Editing a nanobody against a RidA family protein

Target, a RidA family protein from Actinomycetota: MRAFNPAGVPGPFGSYSHGIEVESPKRLVFGSGQTGVDTDGRIGEDIEEQSRLMWRNIQGVLAGAGMEISDIVQLTMLLVDRADLSTARAVREEFLDGHRPASTLMFVAGLAHADWRIEVDFVAARTSDQG

Starting nanobody: QVQLQESGGGLVQPGGSLRLSCAASGSISNILLMGWYRQTPGNQRELVATILKNGIPYYADSLKGRFTISRENAENTVYLQMNSLKPEDTAIYYCKYILEENILDVASYWGQGTQVTVSS

Computed backbone of the complex, before any changes:
């Protein structure tokens, strides 16, 4: 898979790439939006805890397909409160650890639960059969 | 460019203490998060602790109570106080800073690592 950022396109401005090219993927995973809840249904107390729970939930979904965060080719990050941006971006970079998928980040009027502060869906891909 | 330098590692007996420090130099911008991670041979780096710019710390569950992260803002330095050290704490410890340099431009930087060895 090849990340590309053409000269003359402004940015990227953060933990993403302008495009991810995947030639002949063997497997695609369409990951449903994950939120900052634990296995007992408890919602994290603040944006940092919710972000960490949410990324661990993404890792869990990927592990169910034998994949890792580095296999994510696209994600959409939804936030509710602009005050959460800096923390959400910091935790995102901690988990991405230099990985730069295609990405959109937006603020929405709300998520399905009033206490959810973050939600991320994603697409992951593998070009080789590592099963 | 940002450069990170860890110090304070070394050899210590079980039950002992060490204080790691990590100083940042160069073009230091808005620091969003500073953290400590550790790595044993054949394993991925694992989180030890992080601290946000507002001073709120986070600890890996297994290490809560024995380790304390702190920061000194005027000198862009993060510390890890490690108490009651056990042989399983033997690892290379790395600091990581996450900076915001422009609107939405986020970058991470790693130190070179400092060895901590806990053995009799």
């Amino acid at each position: 898979m090849r990340a590309f950022n053409p000269a003359g396109v402004p940015g990227p401005f953060g933990s993403y790439s302008h495009g991810i090219e995947v030639e002949s993927p063997k497997r695609l995973v369409f990951g449903s939006g994950q939120t900052g809840v634990d296995t007992d249904g408890r919602i994290g107390e603040d944006i940092e805890e919710q972000s960490r729970l949410m990324w661990r939930n993404i890792q869990g979904v990927l592990a169910g397909a034998g994949m890792e965060i580095s296999d994510i080719v696209q994600l959409t990050m939804l936030l509710v409160d602009r005050a959460d941006l800096s923390t959400a971006r910091a935790v995102r970079e901690e988990f991405l650890d230099g990985h730069r998928p295609a990405s959109t980040l937006m603020f929405v009027a709300g998520l399905a639960h009033a206490d959810w502060r973050i939600e991320v869906d994603f697409v992951a891909a593998r070009t080789s059969d590592q099963g | 460019q940002v450069q990170l330098q860890e110090s304070g590692g070394g050899l210590v007996q079980p039950g002992g203490s060490l204080r790691l420090s990590c100083a940042a130099s160069g073009s230091i911008s808005n620091i969003l998060l500073m953290g400590w991670y550790r790595q044993t041979p054949g394993n991925q780096r694992e989180l030890v602790a992080t601290i946000l710019k507002n001073g709120i710390p986070y600890y890996a569950d297994s290490l809560k109570g024995r380790f304390t992260i702190s920061r000194e803002n005027a000198e862009n330095t993060v510390y890890l106080q490690m108490n009651s050290l056990k042989p399983e704490d033997t690892a290379i410890y790395y600091c990581k800073y996450i900076l915001e340099e422009n609107i939405l431009d986020v970058a991470s930087y790693w130190g070179q690592g400092t060895q901590v060895t806990v053995s009799s």

The site is mostly helical. Target T87, A90 and V91 form a small patch ringed by charged E48, R52, R89, E93, E94 and D97, with the F13 to S15 loop nearby. All structures and binding changes here are computed predictions, unconfirmed by measurement. Numbering is sequential along each chain, and every mutant edits the template, the best binder so far.

1. Problem: Is L to M at position 33, where CDR1 rests on target A90, likely to hurt the interaction? Solution: No, it is predicted to help, and this mutant becomes the template. The longer methionine reaches target V91 as well as A90, probably covering the patch better, although binder Y58 leaves target E48.

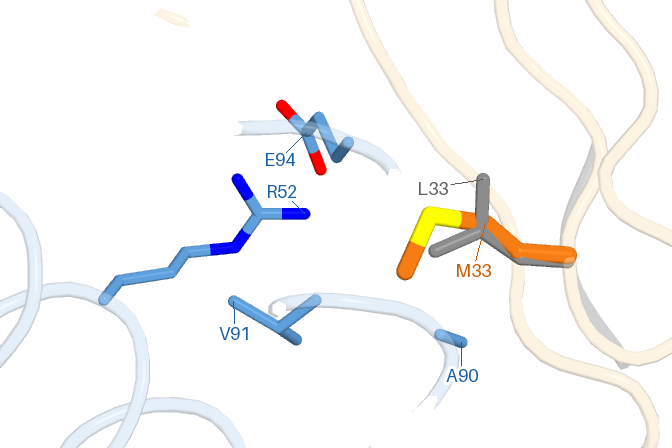
L to M at position 33, with the old side chain gray, the new orange, and target R52, A90, V91 and E94 blue. Here and below, any dashes link polar atoms that lie close in one sampled model; some don't hold up in repeat predictions, and the text doesn't count them.

2. Problem: CDR2's Y58 lies against target R52 and hydrogen-bonds to R56. Would Y to H at position 58 make the binder better? Solution: Probably not; the prediction is worse. Histidine touches target E48 and R52 but loses the R56 bond, which may need tyrosine's reach.

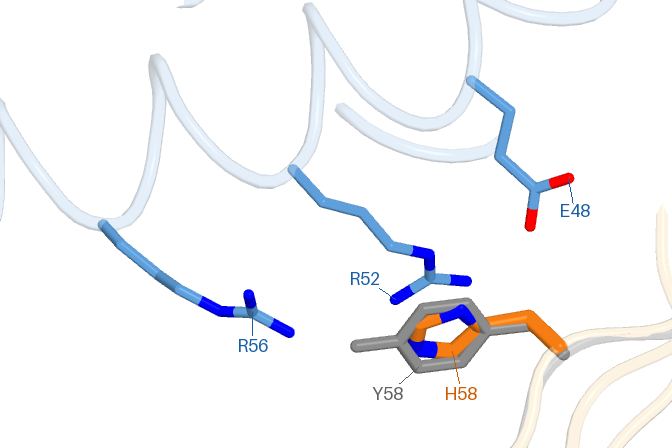
Y to H at position 58, with target E48, R52 and R56.

3. Problem: CDR3's D105 only grazes target F13, G14 and R89. After D to M at position 105, how well does the nanobody bind? Solution: About as well as before, by prediction, so the template stays. Methionine settles on target G14, apparently adding little.

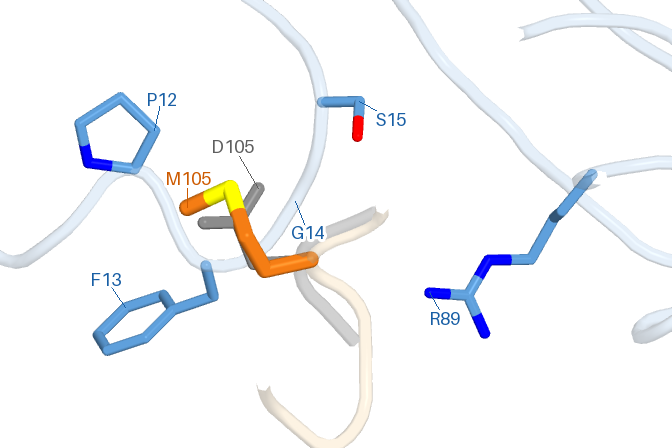
D to M at position 105, with target F13, G14 and R89.

4. Problem: How does L to E at position 52, where CDR2 meets target E48 and T87, alter recognition? Solution: Predicted recognition worsens sharply. The mutant cannot be placed reliably, so repulsion from target E48 is only a plausible guess.

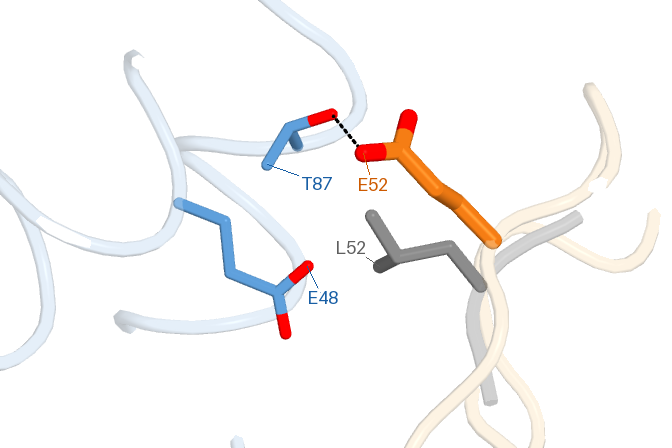
L to E at position 52, with target E48 and T87.

5. Problem: Is I to K at position 56, where CDR2 just brushes target E48, likely to hurt? Solution: No, binding is expected to improve, and the template takes this edit. Lysine forms salt bridges with target D46 and E48, probably exploiting charges that isoleucine cannot pair with.

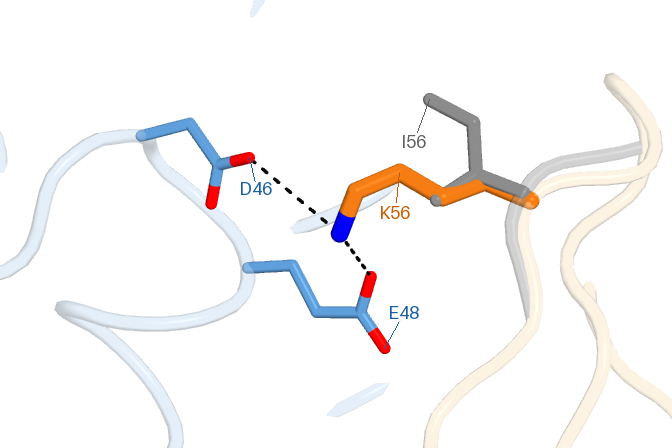
I to K at position 56, with target D46 and E48.

6. Problem: In CDR3, I103 skims target F13, while D105 skims F13, G14 and R89. Would I to F at position 103 with D to P at position 105 improve the binder? Solution: Probably not; it is predicted to be far worse. Phenylalanine hardly reaches target F13, and proline rests on G14. Backbone bonds to target R89 and S15 vanish, as does the V91 contact. Proline may distort the loop, but neither edit is tested alone.

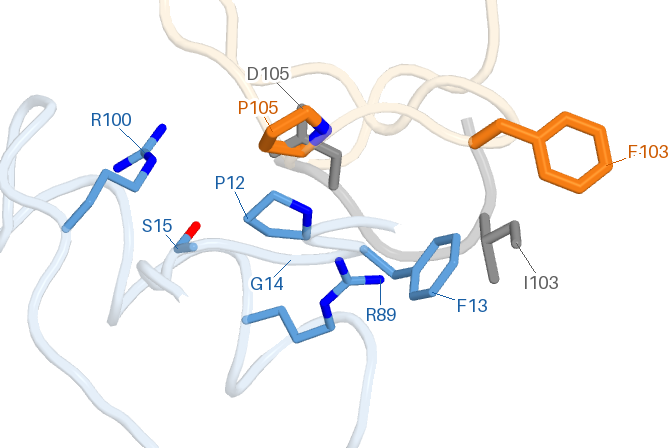
I to F at position 103 and D to P at position 105, with target F13, G14 and S15.

7. Problem: CDR3's K96 forms a salt bridge with target D97. After K to Y at position 96, how well does the nanobody bind? Solution: Far less well, the prediction says. Tyrosine contacts target E94 and bonds to its backbone, but the D97 bridge goes. Binder K56 also loses its bridge to target E48, and CDR1 loses contacts, suggesting that K96 steadies the wider interface.

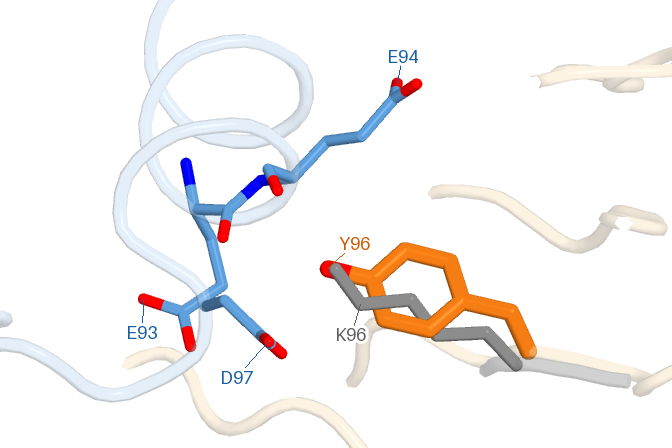
K to Y at position 96, with target E93, E94 and D97.

8. Problem: How does L to R at position 32, where CDR1 covers target A90, alter recognition? Solution: Modelled recognition worsens. Arginine hydrogen-bonds to target S86 instead, while binder E100 and V106 lose hold of target R89, perhaps because the new positive charge disturbs it.

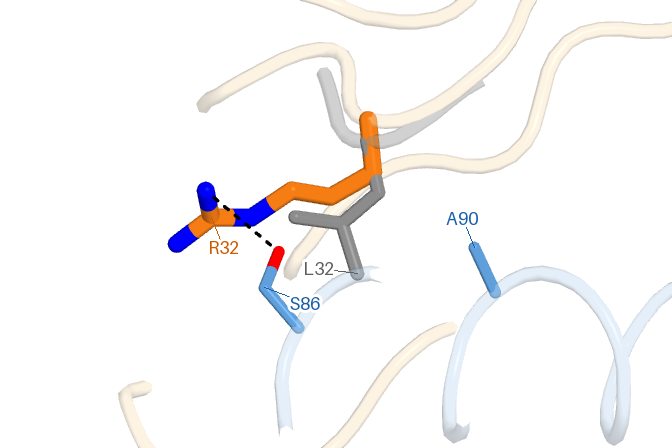
L to R at position 32, with target S86 and A90.

9. Problem: CDR3's V106 nestles against target R89 and E93, with backbone bonds to S15 and R100. Is V to W at position 106 likely to hurt? Solution: Yes, the predicted harm is large. Tryptophan keeps only the R89 contact, and binder E100 loses its salt bridge to that residue. The ring is probably too bulky.

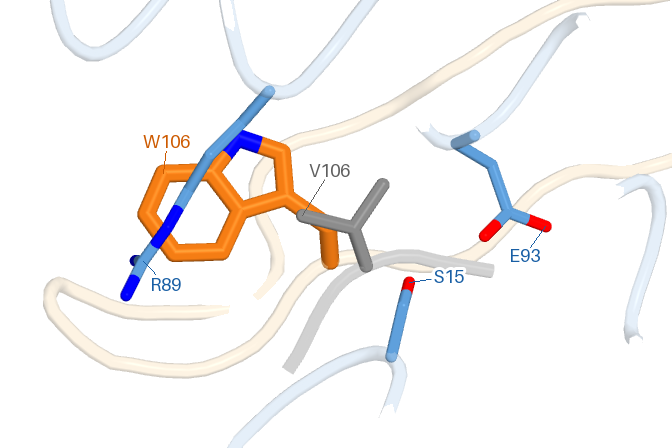
V to W at position 106, with target S15, R89 and E93.

10. Problem: Would D to R at position 105, in light contact with target F13, G14 and R89, make the binder better? Solution: Probably not; predicted binding is about the same, and the template stays. The new bond to target F13 joins backbone to backbone, so charge seems to matter little here.

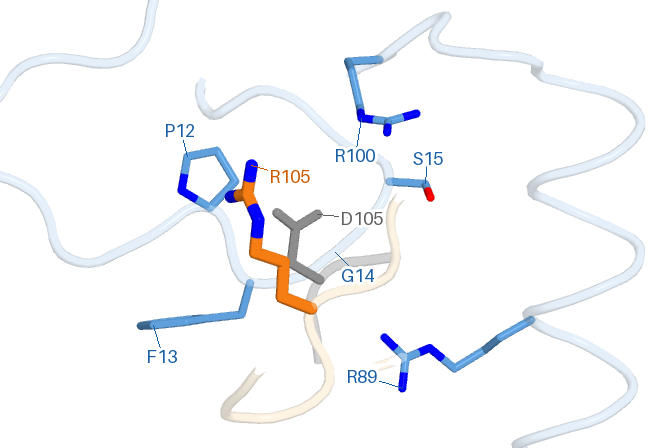
D to R at position 105, with target F13, G14 and R89.

11. Problem: Binder Y58 engages target R52 and R56, while CDR3's A107 grazes target E93. After Y to D at position 58 and A to K at position 107, how good is binding? Solution: It is expected to weaken. Aspartate pairs with target R52 but loses R56 and approaches the like-charged E48; lysine scarcely reaches target E93 and R100. Repulsion may contribute, though either edit could be responsible.

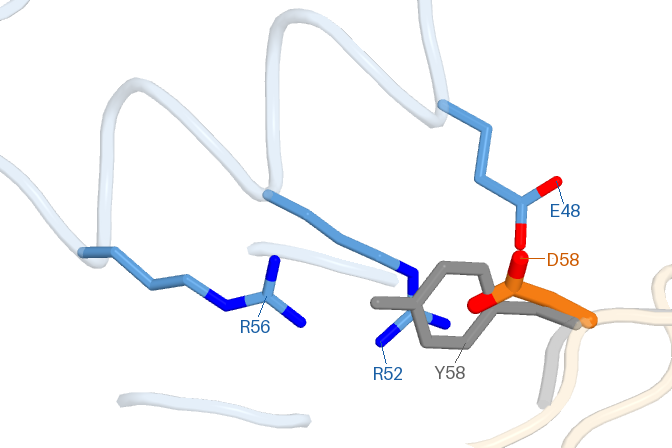
Y to D at position 58, with target E48, R52 and R56.

12. Problem: How does V to Y at position 106, seated against target R89 and E93, alter recognition? Solution: Computed recognition worsens greatly. The backbone bonds and R89 contact survive, but the E93 contact and binder E100's salt bridge disappear, as with tryptophan. Bulk again seems the likely cause.

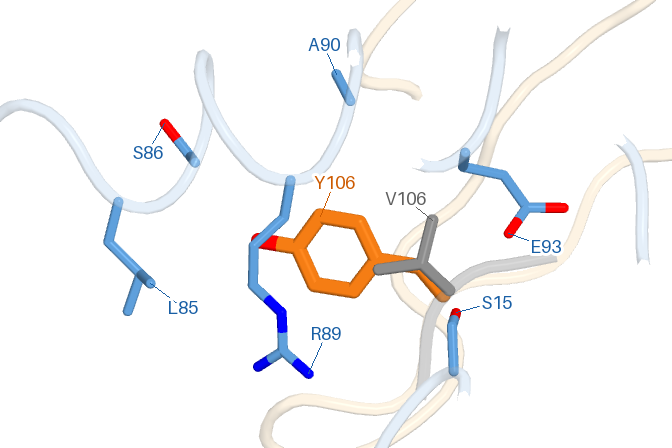
V to Y at position 106, with target S15, R89 and E93.

13. Problem: Binder K56 bridges target D46 and E48, and CDR3's S108 hydrogen-bonds to target E93. Is K to H at position 56 with S to Y at position 108 likely to hurt? Solution: Yes, severely, by prediction. No trustworthy arrangement emerges, so contacts cannot tell us whether lost charge or added bulk is responsible.

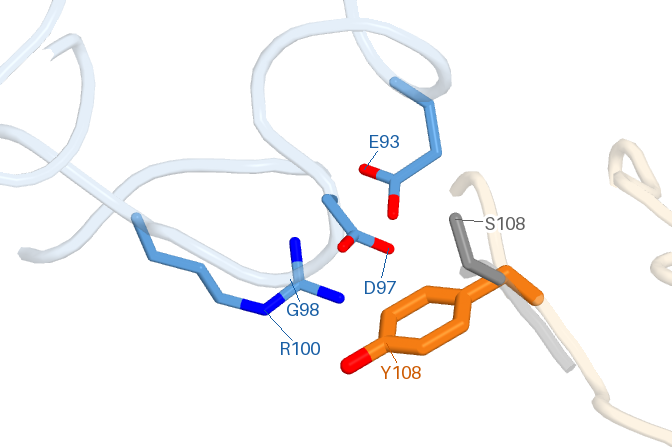
S to Y at position 108, with target E93, D97 and R100.

14. Problem: Binder L32 covers target A90, and D105 brushes target F13, G14 and R89. Would L to V at position 32 with D to G at position 105 help? Solution: Probably not; modelled binding is worse. Valine touches target S86 and A90, glycine bonds to the F13 backbone, and binder E100 bonds to target S86. Losing the target V91 contact and a backbone bond to R100 may outweigh these gains.

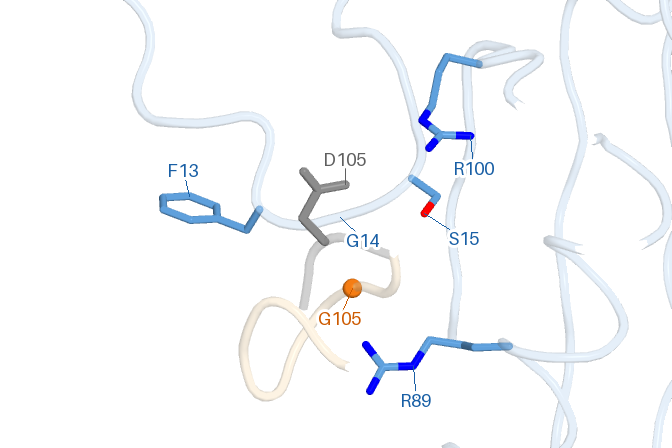
D to G at position 105, with target F13, G14 and R100.

15. Problem: Binder L32 touches target A90, and framework T50 hydrogen-bonds to target R52. After L to M at position 32 and T to V at position 50, how well does the mutant bind? Solution: It is predicted to bind less well. Methionine adds contact with target S86, but valine has no hydroxyl for R52, a possible cause that this pair cannot isolate.

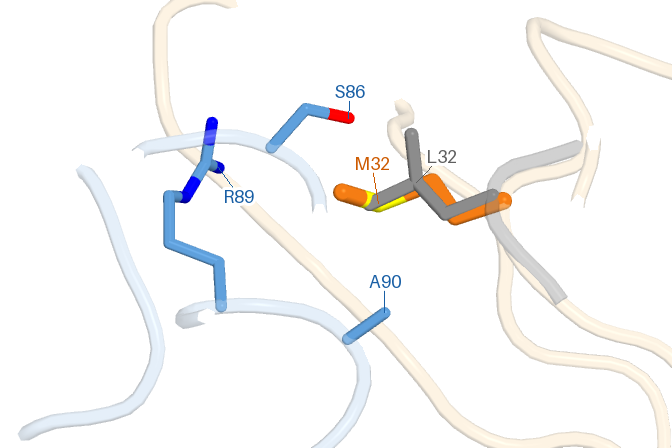
L to M at position 32, with target S86, R89 and A90.

16. Problem: Binder Y58 holds target R52 and R56, while CDR3's L104 meets target R89 through side chain and backbone. How do Y to G at position 58 and L to S at position 104 alter recognition? Solution: Predicted recognition worsens. Serine keeps the backbone bond, but glycine makes no lasting contact, and binder V106 loses its bond to target S15. Removing tyrosine plausibly contributes, given mutant 2.

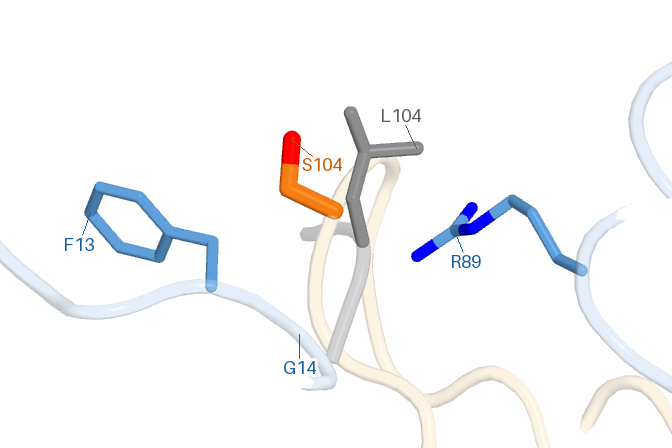
L to S at position 104, with target F13, G14 and R89.

17. Problem: Is I to N at position 98, where CDR3 spans target A90, E93 and E94, likely to hurt? Solution: Yes, a large loss is predicted. Asparagine retains only A90, CDR1 loses contacts, and binder T50 switches from target R52 to E48. Isoleucine's nonpolar bulk probably seats the binder on this helix.

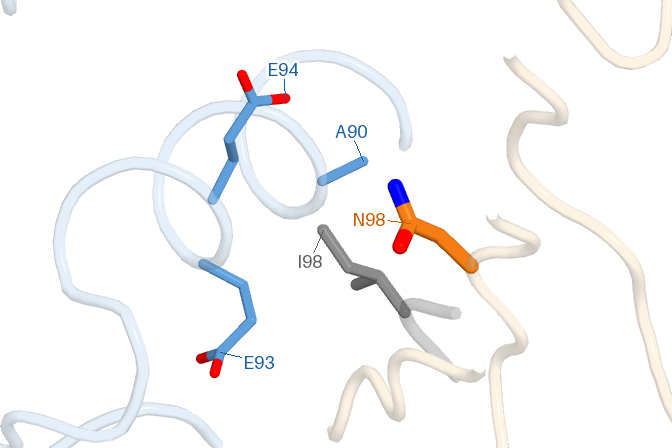
I to N at position 98, with target A90, E93 and E94.

18. Problem: Binder I103 grazes target F13, and L104 leans on target R89 with a backbone bond to it. Would I to F at position 103 with L to G at position 104 make the binder better? Solution: Probably, yes; predicted binding improves, and both edits enter the template. Phenylalanine now rests on target F13, and glycine keeps the backbone bond. Binder M33 also reaches target E94, and binder D105 bonds to target S15. Glycine's flexibility may let the rings meet, although neither edit can be credited alone.

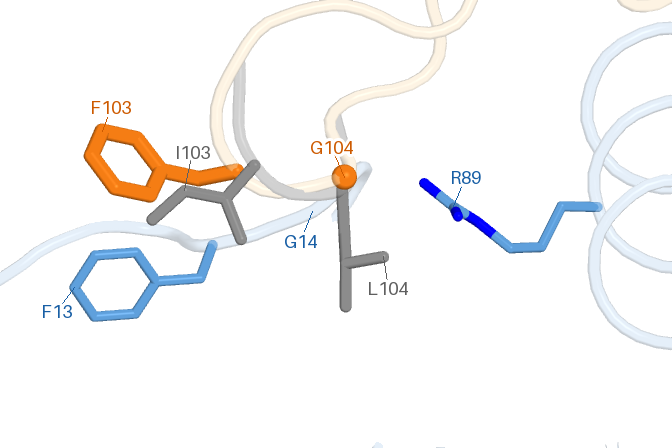
I to F at position 103 and L to G at position 104, with target F13, G14 and R89.

Mutant 18, carrying M33, K56, F103 and G104, is the best overall. It is predicted to bind far better than the starting nanobody, with moderate confidence in the modelled interface.

Final nanobody: QVQLQESGGGLVQPGGSLRLSCAASGSISNILMMGWYRQTPGNQRELVATILKNGKPYYADSLKGRFTISRENAENTVYLQMNSLKPEDTAIYYCKYILEENFGDVASYWGQGTQVTVSS

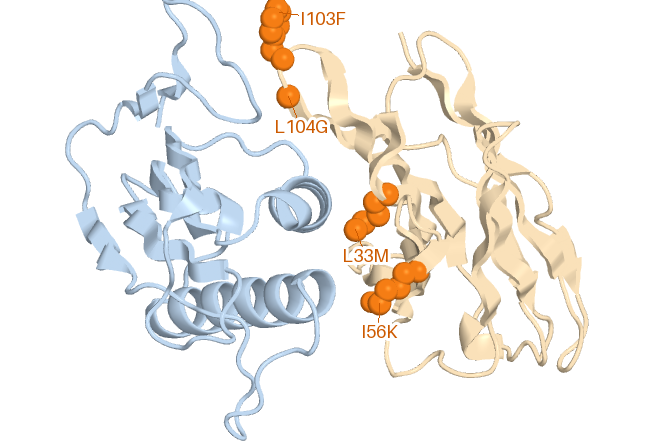
The final complex, with the target pale blue, the binder pale orange and the changed side chains as orange spheres.

What, then, does this target want? The predictions favor nonpolar binder residues L32, M33 and I98 over target A90, with L52 beside target T87. Around them, they favor complementary charges: binder K56 for target D46 and E48, K96 for target D97, and E100 for target R89. Binder T50, Y58, S108 and W110 supply hydrogen bonds, while aromatic F103 paired with flexible G104 suits the target's F13 loop.

Binder position 105 tolerates methionine or arginine in the templates tried, though proline there is suspect. The predictions argue against large rings in place of binder V106, acid at 52, arginine at 32, asparagine at 98, and giving up K96 or Y58.